User: What surface does the binder cover on this target, a YmaF family protein from a Bacilli bacterium?

Target sequence: MMHNHEWIHFHCMEGLTSVDFGHRHSFRGRTDNAYDDEDHVHYFSIYTSFNEGHSHLVYGYTSKPIYLPDGRHYHLFSGRTSEDGRNCHCHEYRGATSIGYPY

Starting binder: SKKEYRILLSQAAELYIQMMNIPDKEKEKIADEFMELIMNNDPSDEKFYEKLKKVYKKMKKYIKKNPEKFGAEALMLLSQ

Here is the predicted structure of the unmutated complex.
């Protein structure tokens, strides 16, 4: 069976931010597309839930692939949101993506 | 070898996922070490594999020391 080095795919992302300034946000979205090269990463840019009168942007790049025994992969992600809200604060986030889905 | 690296990385990532949401200062230090390693280091670097082994051992030790904070899945991962 042909290995799909040119496979264009994306991953789903979801999670909760840290609690800061008495609140937290949730996020749910997907990464941008990438080819399935051995050491690829995905860019992501996802708005959080709207809480306490604002939202934040969860953005950055994933880790390189974490391969499962069956050859499918996922990525880890970690970072700080954009600043927003009344006190110009940010939140931390971390998590694991889904496995890849063809685009 | 690449196969050994991928197996170790997958095993370490599974432990990290079990740990990542536990509110504990010792765990946060270990978890941050792992994430910094995988996000900022070149896997082709000869030292990367040695660093990964070290942080993997720290994660296993933490889970063994704090079994009440983990479920059966995490304890099963230790036996890999």
């Amino acid at each position: 069976m042909m290995h799909n080095h040119e496979w264009i795919h994306f991953h789903c992302m979801e999670g909760l931010t840290s609690v800061d300034f008495g609140h937290r946000h949730s996020f749910r979205g997907r990464t941008d597309n990438a080819y399935d090269d051995e050491d690829h990463v995905h860019y992501f840019s996802i708005y959080t839930s709207f809480n306490e009168g604002h939202s934040h942007l969860v953005y950055g790049y994933t880790s390189k692939p974490i391969y499962l025994p069956d050859g499918r992969h996922y990525h880890l992600f970690s970072g700080r949101t954009s600043e927003d809200g009344r006190n110009c604060h940010c939140h931390e986030y971390r998590g694991a993506t889904s496995i890849g889905y063809p685009y | 070898s690449k196969k050994e690296y991928r197996i170790l990385l997958s095993q370490a990532a599974e432990l990290y996922i079990q740990m990542m949401n536990i509110p504990d200062k010792e765990k946060e230090k270990i978890a941050d070490e792992f994430m910094e390693l995988i996000m900022n280091n070149d896997p082709s670097d000869e030292k990367f594999y040695e660093k990964l082994k070290k942080v993997y051992k720290k994660m296993k030790k933490y889970i063994k020391k704090n079994p009440e904070k983990f479920g059966a899945e995490a304890l099963m991962l230790l036996s890999q």

Advisor: Two binder helices cover target strands bearing I66, Y74, L76 and R94, along with loop residues including E38 and K64. All structures and binding effects here are computed predictions, not measurements.

User: The first step is I to A at position 38. Does the binder become less sticky?

Advisor: No, it is predicted to become much stickier. In the second helix, I38 rests against target L76. Alanine gives that up but forms a backbone-to-backbone hydrogen bond with target K64, which binder N41 also bonds to as P43 lets go. A smaller side chain probably lets the backbones approach. This becomes the parent.

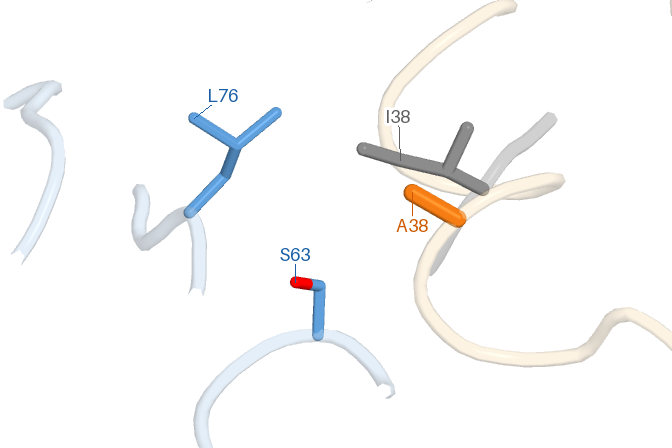
I to A at position 38 near target S63 and L76, with old side chains gray, new ones orange and target residues blue. The close-ups each come from a single predicted structure, whose polar contacts are dashed; the text counts only contacts that most of the models share.

User: Up, down or flat for L to Q at position 9 with S to H at position 10?

Advisor: Up, by prediction. In the first helix, Q9 only grazes target P65 and I66, where leucine lay against I66. H10 trades serine's hydrogen bond to the target Y67 backbone for contact with L68 and Y74 and a hydrogen bond to Y74. Histidine's polar ring plausibly suits that pair, though neither edit is isolated. Both join the parent.

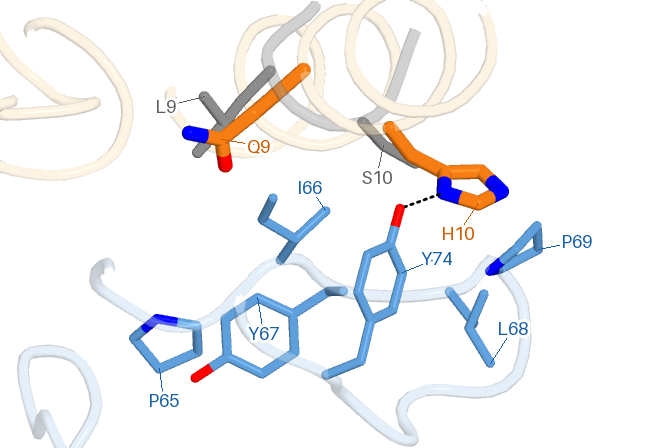
The edits at positions 9 and 10, with target I66, Y67, L68 and Y74.

User: Would Y to F at position 16 with A to E at position 38 help or hurt?

Advisor: Hurt badly, the prediction says. F16 keeps target L76 and adds R94; the binder's new E38 keeps the K64 bond and reaches target I66. Despite the added contacts, losing a hydroxyl or placing charge beside a hydrophobic residue may be costly. The parent stays.

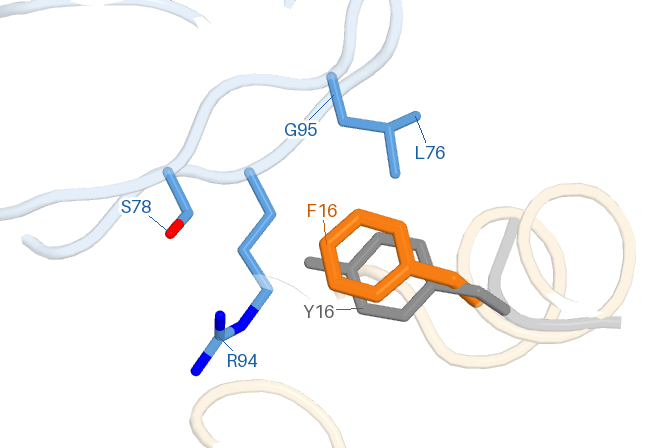
Y to F at position 16, near target L76 and R94.

User: Is the binder less sticky with Y to W at position 16?

Advisor: Yes, it is modelled as less sticky. Tyrosine touches target L76, while tryptophan spreads onto R94 and G95 too. The larger ring may fit less well, and it is dropped.

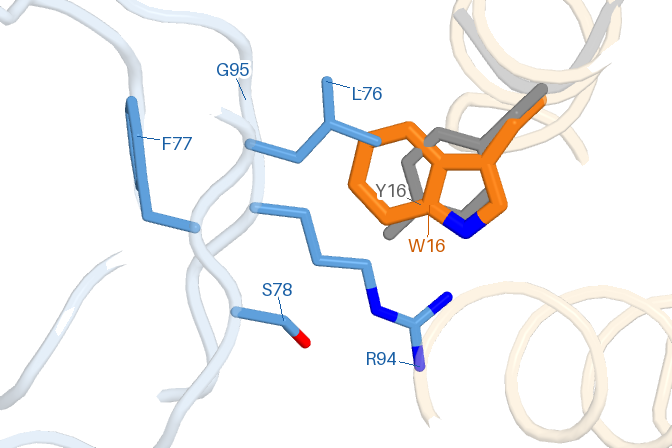
Y to W at position 16, near target L76, R94 and G95.

User: Which way does E to W at position 28 move binding?

Advisor: Computed binding is flat. A second-helix salt bridge to target R94 gives way to ring contact with it, and binder K27 no longer sits near that like charge. These changes may cancel. The parent keeps E28.

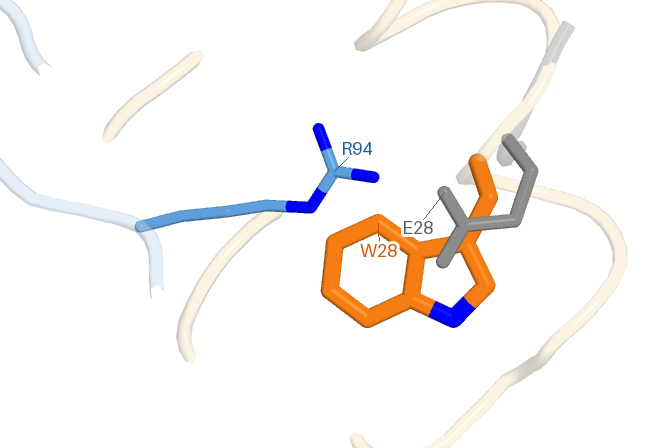
E to W at position 28, beside target R94.

User: Does H to F at position 10 help or hurt?

Advisor: It is predicted to hurt greatly, leaving no reliable placement for the binder. Phenylalanine cannot make histidine's hydrogen bond to target Y74, which suggests a ring alone is insufficient. H10 stays.

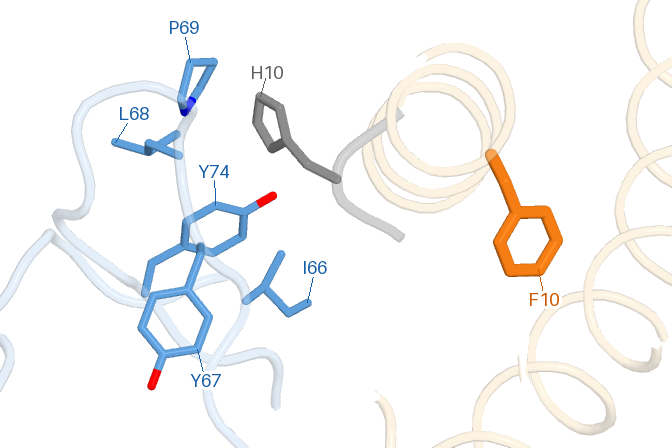
H to F at position 10, laid onto the parent's pose near target L68 and Y74.

User: Does Q to W at position 9 cost stickiness?

Advisor: Yes, a great deal in the prediction. Tryptophan presses on target I66, which glutamine only skims. Some contacts appear elsewhere, but binder Y16, M20 and M35 lose target L76, G95 and F77 respectively. The bulk seems to shift the binder, and Q9 remains.

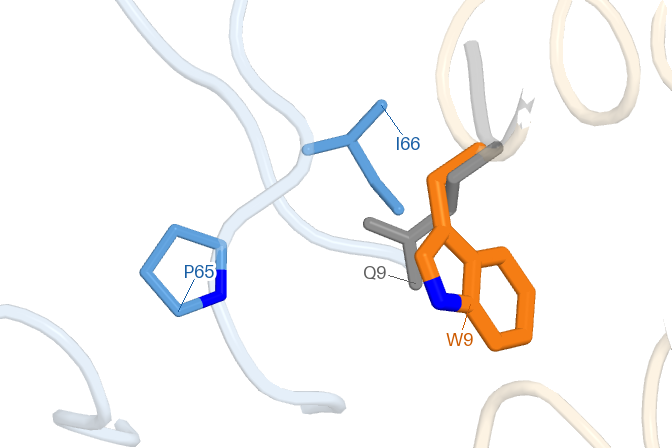
Q to W at position 9, beside target P65 and I66.

User: Up, down or flat for D to F at position 32?

Advisor: Flat, as modelled. Neither side chain at this second-helix position makes lasting contact with the target, which likely explains it. The parent is unchanged.

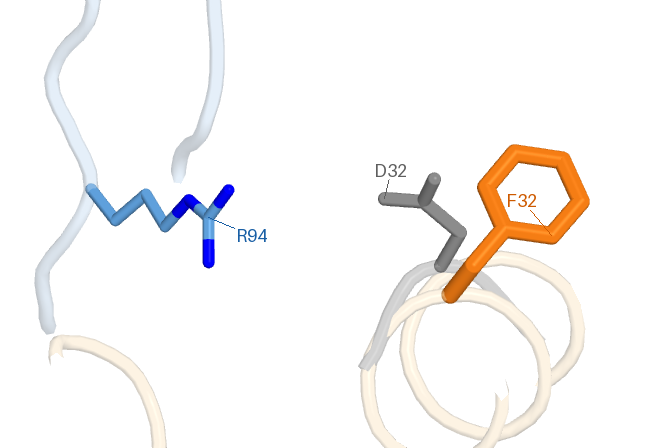
D to F at position 32, with target R94.

User: Would R to L at position 6 with N to D at position 21 help?

Advisor: They are expected to hurt severely, and the binder's position becomes uncertain. In the first helix, R6 forms a salt bridge with target E38 and leans on Y67, while loop residue N21 has no steady partner. The lost charge pair is the likelier cause, though not isolated. Neither edit is kept.

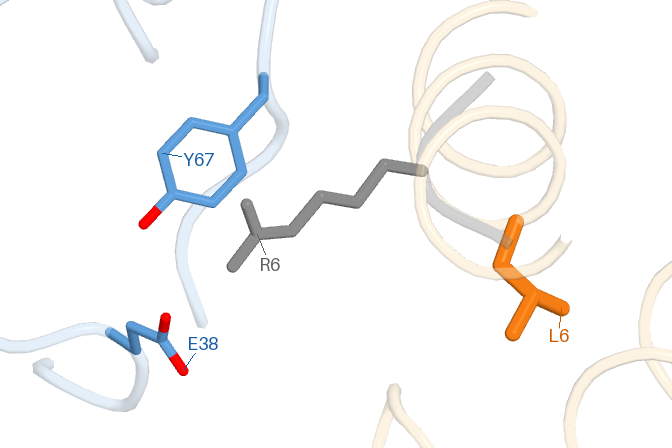
R to L at position 6, laid onto the parent's pose near target E38 and Y67.

User: Is the binder less sticky with Y to Q at position 16?

Advisor: Yes, far less by prediction, with no dependable docking. Glutamine removes the ring covering target L76. Since tryptophan also falls short, tyrosine's particular size and shape seem to matter. Y16 stays.

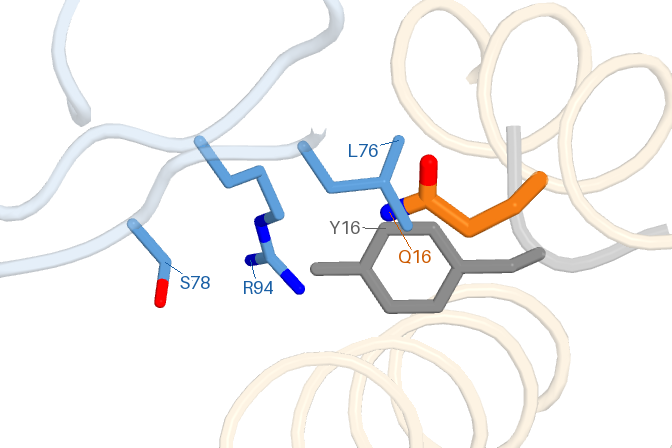
Y to Q at position 16, near target L76, S78 and R94.

User: Which way for F to V at position 34 with M to H at position 35?

Advisor: Sharply down in the prediction, which finds no convincing arrangement. Both original second-helix residues lie against target L76, and M35 also meets F77. Shrinking one and making the other polar probably spoils this hydrophobic cluster. The parent stands.

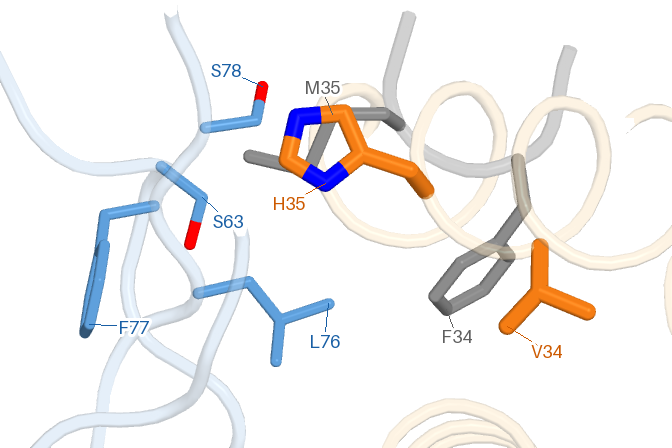
The edits at positions 34 and 35, near target L76 and F77.

User: Do K to T at position 2 and A to L at position 38 help or hurt?

Advisor: They hurt predicted binding heavily. T2 loses the first-helix salt bridge to target E38. Binder L38 touches target S63 and L76 but lacks the K64 backbone bond, as isoleucine did. Either loss could matter, and both edits are discarded.

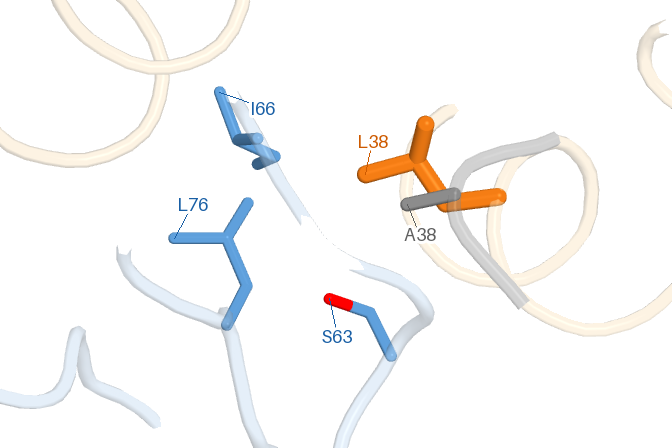
A to L at position 38, near target S63, I66 and L76.

User: Does M to A at position 35 make it less sticky?

Advisor: Yes, computed binding is much weaker. Alanine cannot reach target L76 or F77, and binder A38 loses its bond to target K64. Methionine's long nonpolar side chain apparently seats this helix, so it stays.

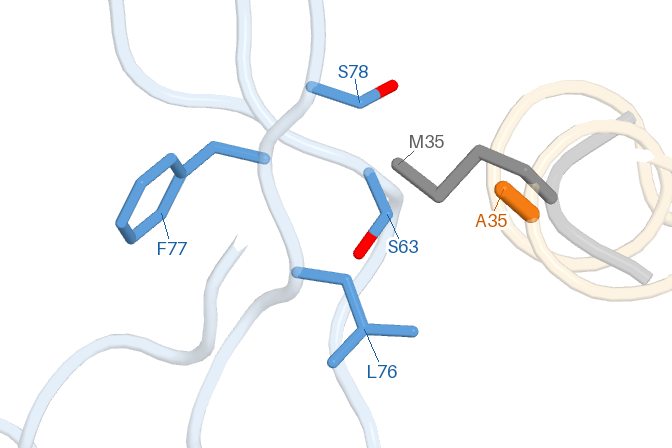
M to A at position 35, near target L76 and F77.

User: Up, down or flat for N to G at position 41?

Advisor: Up, in the model. In this parent, loop residue N41 only brushes target K64, whereas glycine makes a backbone hydrogen bond to it, although binder M35 loses target F77. Glycine's flexibility may let the loop turn toward its partner. This is the new parent.

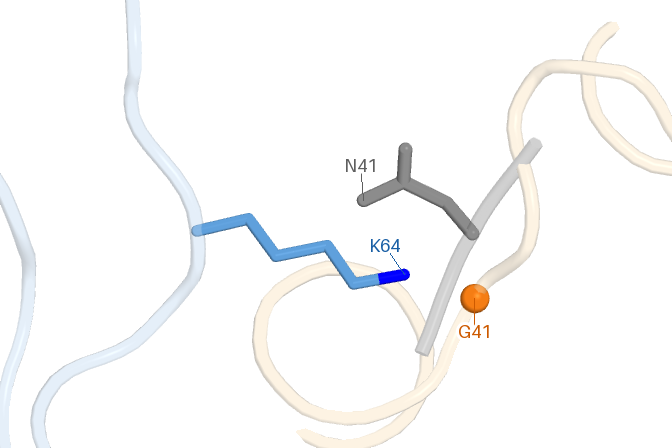
N to G at position 41, beside target K64.

User: Would A to L at position 31 help or hurt?

Advisor: Neither, really, as predicted. Leucine reaches from the second helix to target R94, where alanine had no steady contact. Binder Y16 gains hydrogen bonds to target F77 and R94, but H10 loses target L68 and M20 its bond to R94. It looks like an even trade, and A31 remains.

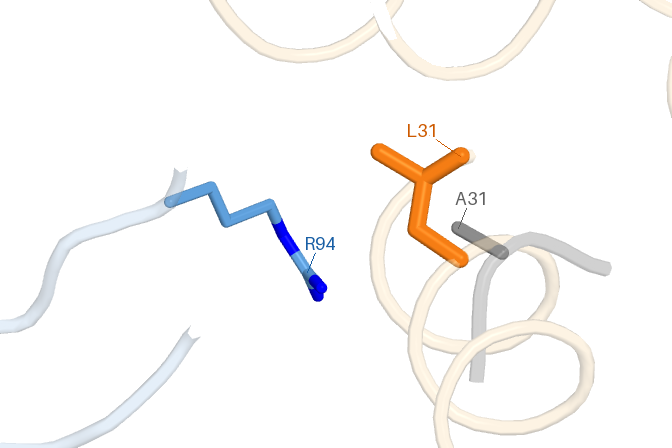
A to L at position 31, beside target R94.

User: Is it less sticky with E to Q at position 14 and N to Y at position 21?

Advisor: No, about equally sticky by prediction. Position 14, in the first helix, has no steady partner either way. Y21 lies against target R94 and bonds to its backbone, where asparagine hardly reached. The contacts don't explain the lack of gain. The parent stays.

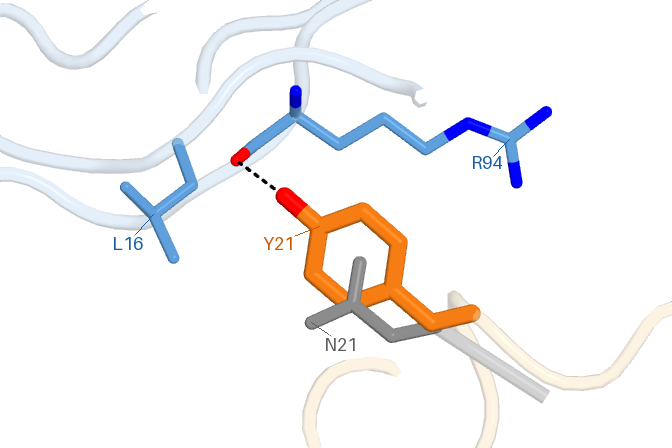
N to Y at position 21, with target L16 and R94.

User: Which way for H to Y at position 10 with A to L at position 13?

Advisor: Far down in the prediction, with no trustworthy placement. Binder H10 bonds to target Y74, and A13, one helical turn along, nestles against target I66 and Y74. Enlarging either may crowd this patch. Neither edit is kept.

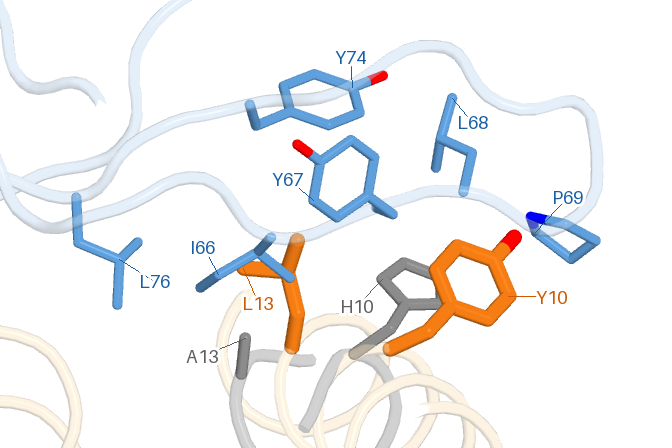
The edits at positions 10 and 13, near target I66, L68 and Y74.

User: Do K to H at position 2 and Q to F at position 9 help or hurt?

Advisor: The prediction is that they hurt considerably. H2 scarcely meets target E38, losing lysine's salt bridge, and F9 only grazes target I66, which Q9 now rests against. Both changes could contribute, and the parent stands.

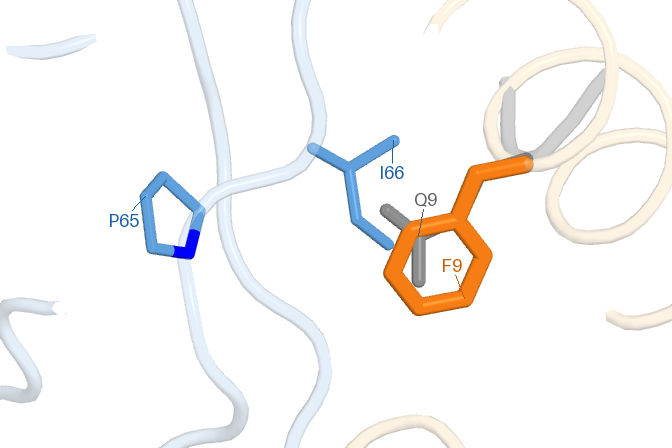
Q to F at position 9, beside target P65 and I66.

User: Which design is best overall, and what does this target want?

Advisor: The best carries Q9, H10, A38 and G41, and is predicted to bind far better than the start.

Its sequence: SKKEYRILQHQAAELYIQMMNIPDKEKEKIADEFMELAMNGDPSDEKFYEKLKKVYKKMKKYIKKNPEKFGAEALMLLSQ

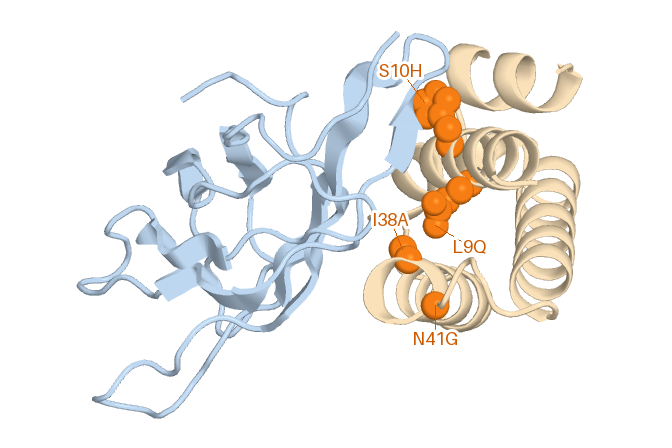
The final complex, target pale blue and binder pale orange, with changed side chains as orange spheres.

The predictions favor hydrophobic cover for target L76 from binder Y16, F34 and M35, and small residues at binder positions 38 and 41 that allow backbone bonds to target K64. They favor a hydrogen-bonding histidine at position 10 against target Y74. Positive K2 and R6 facing target E38, and small A13, also look worth keeping, though they and F34 change only in paired edits.

They argue against aromatic bulk at position 9, replacing H10 or Y16, shortening M35 and enlarging A38. Extra contact with target R94 from positions 21, 28 or 31 brings no predicted gain.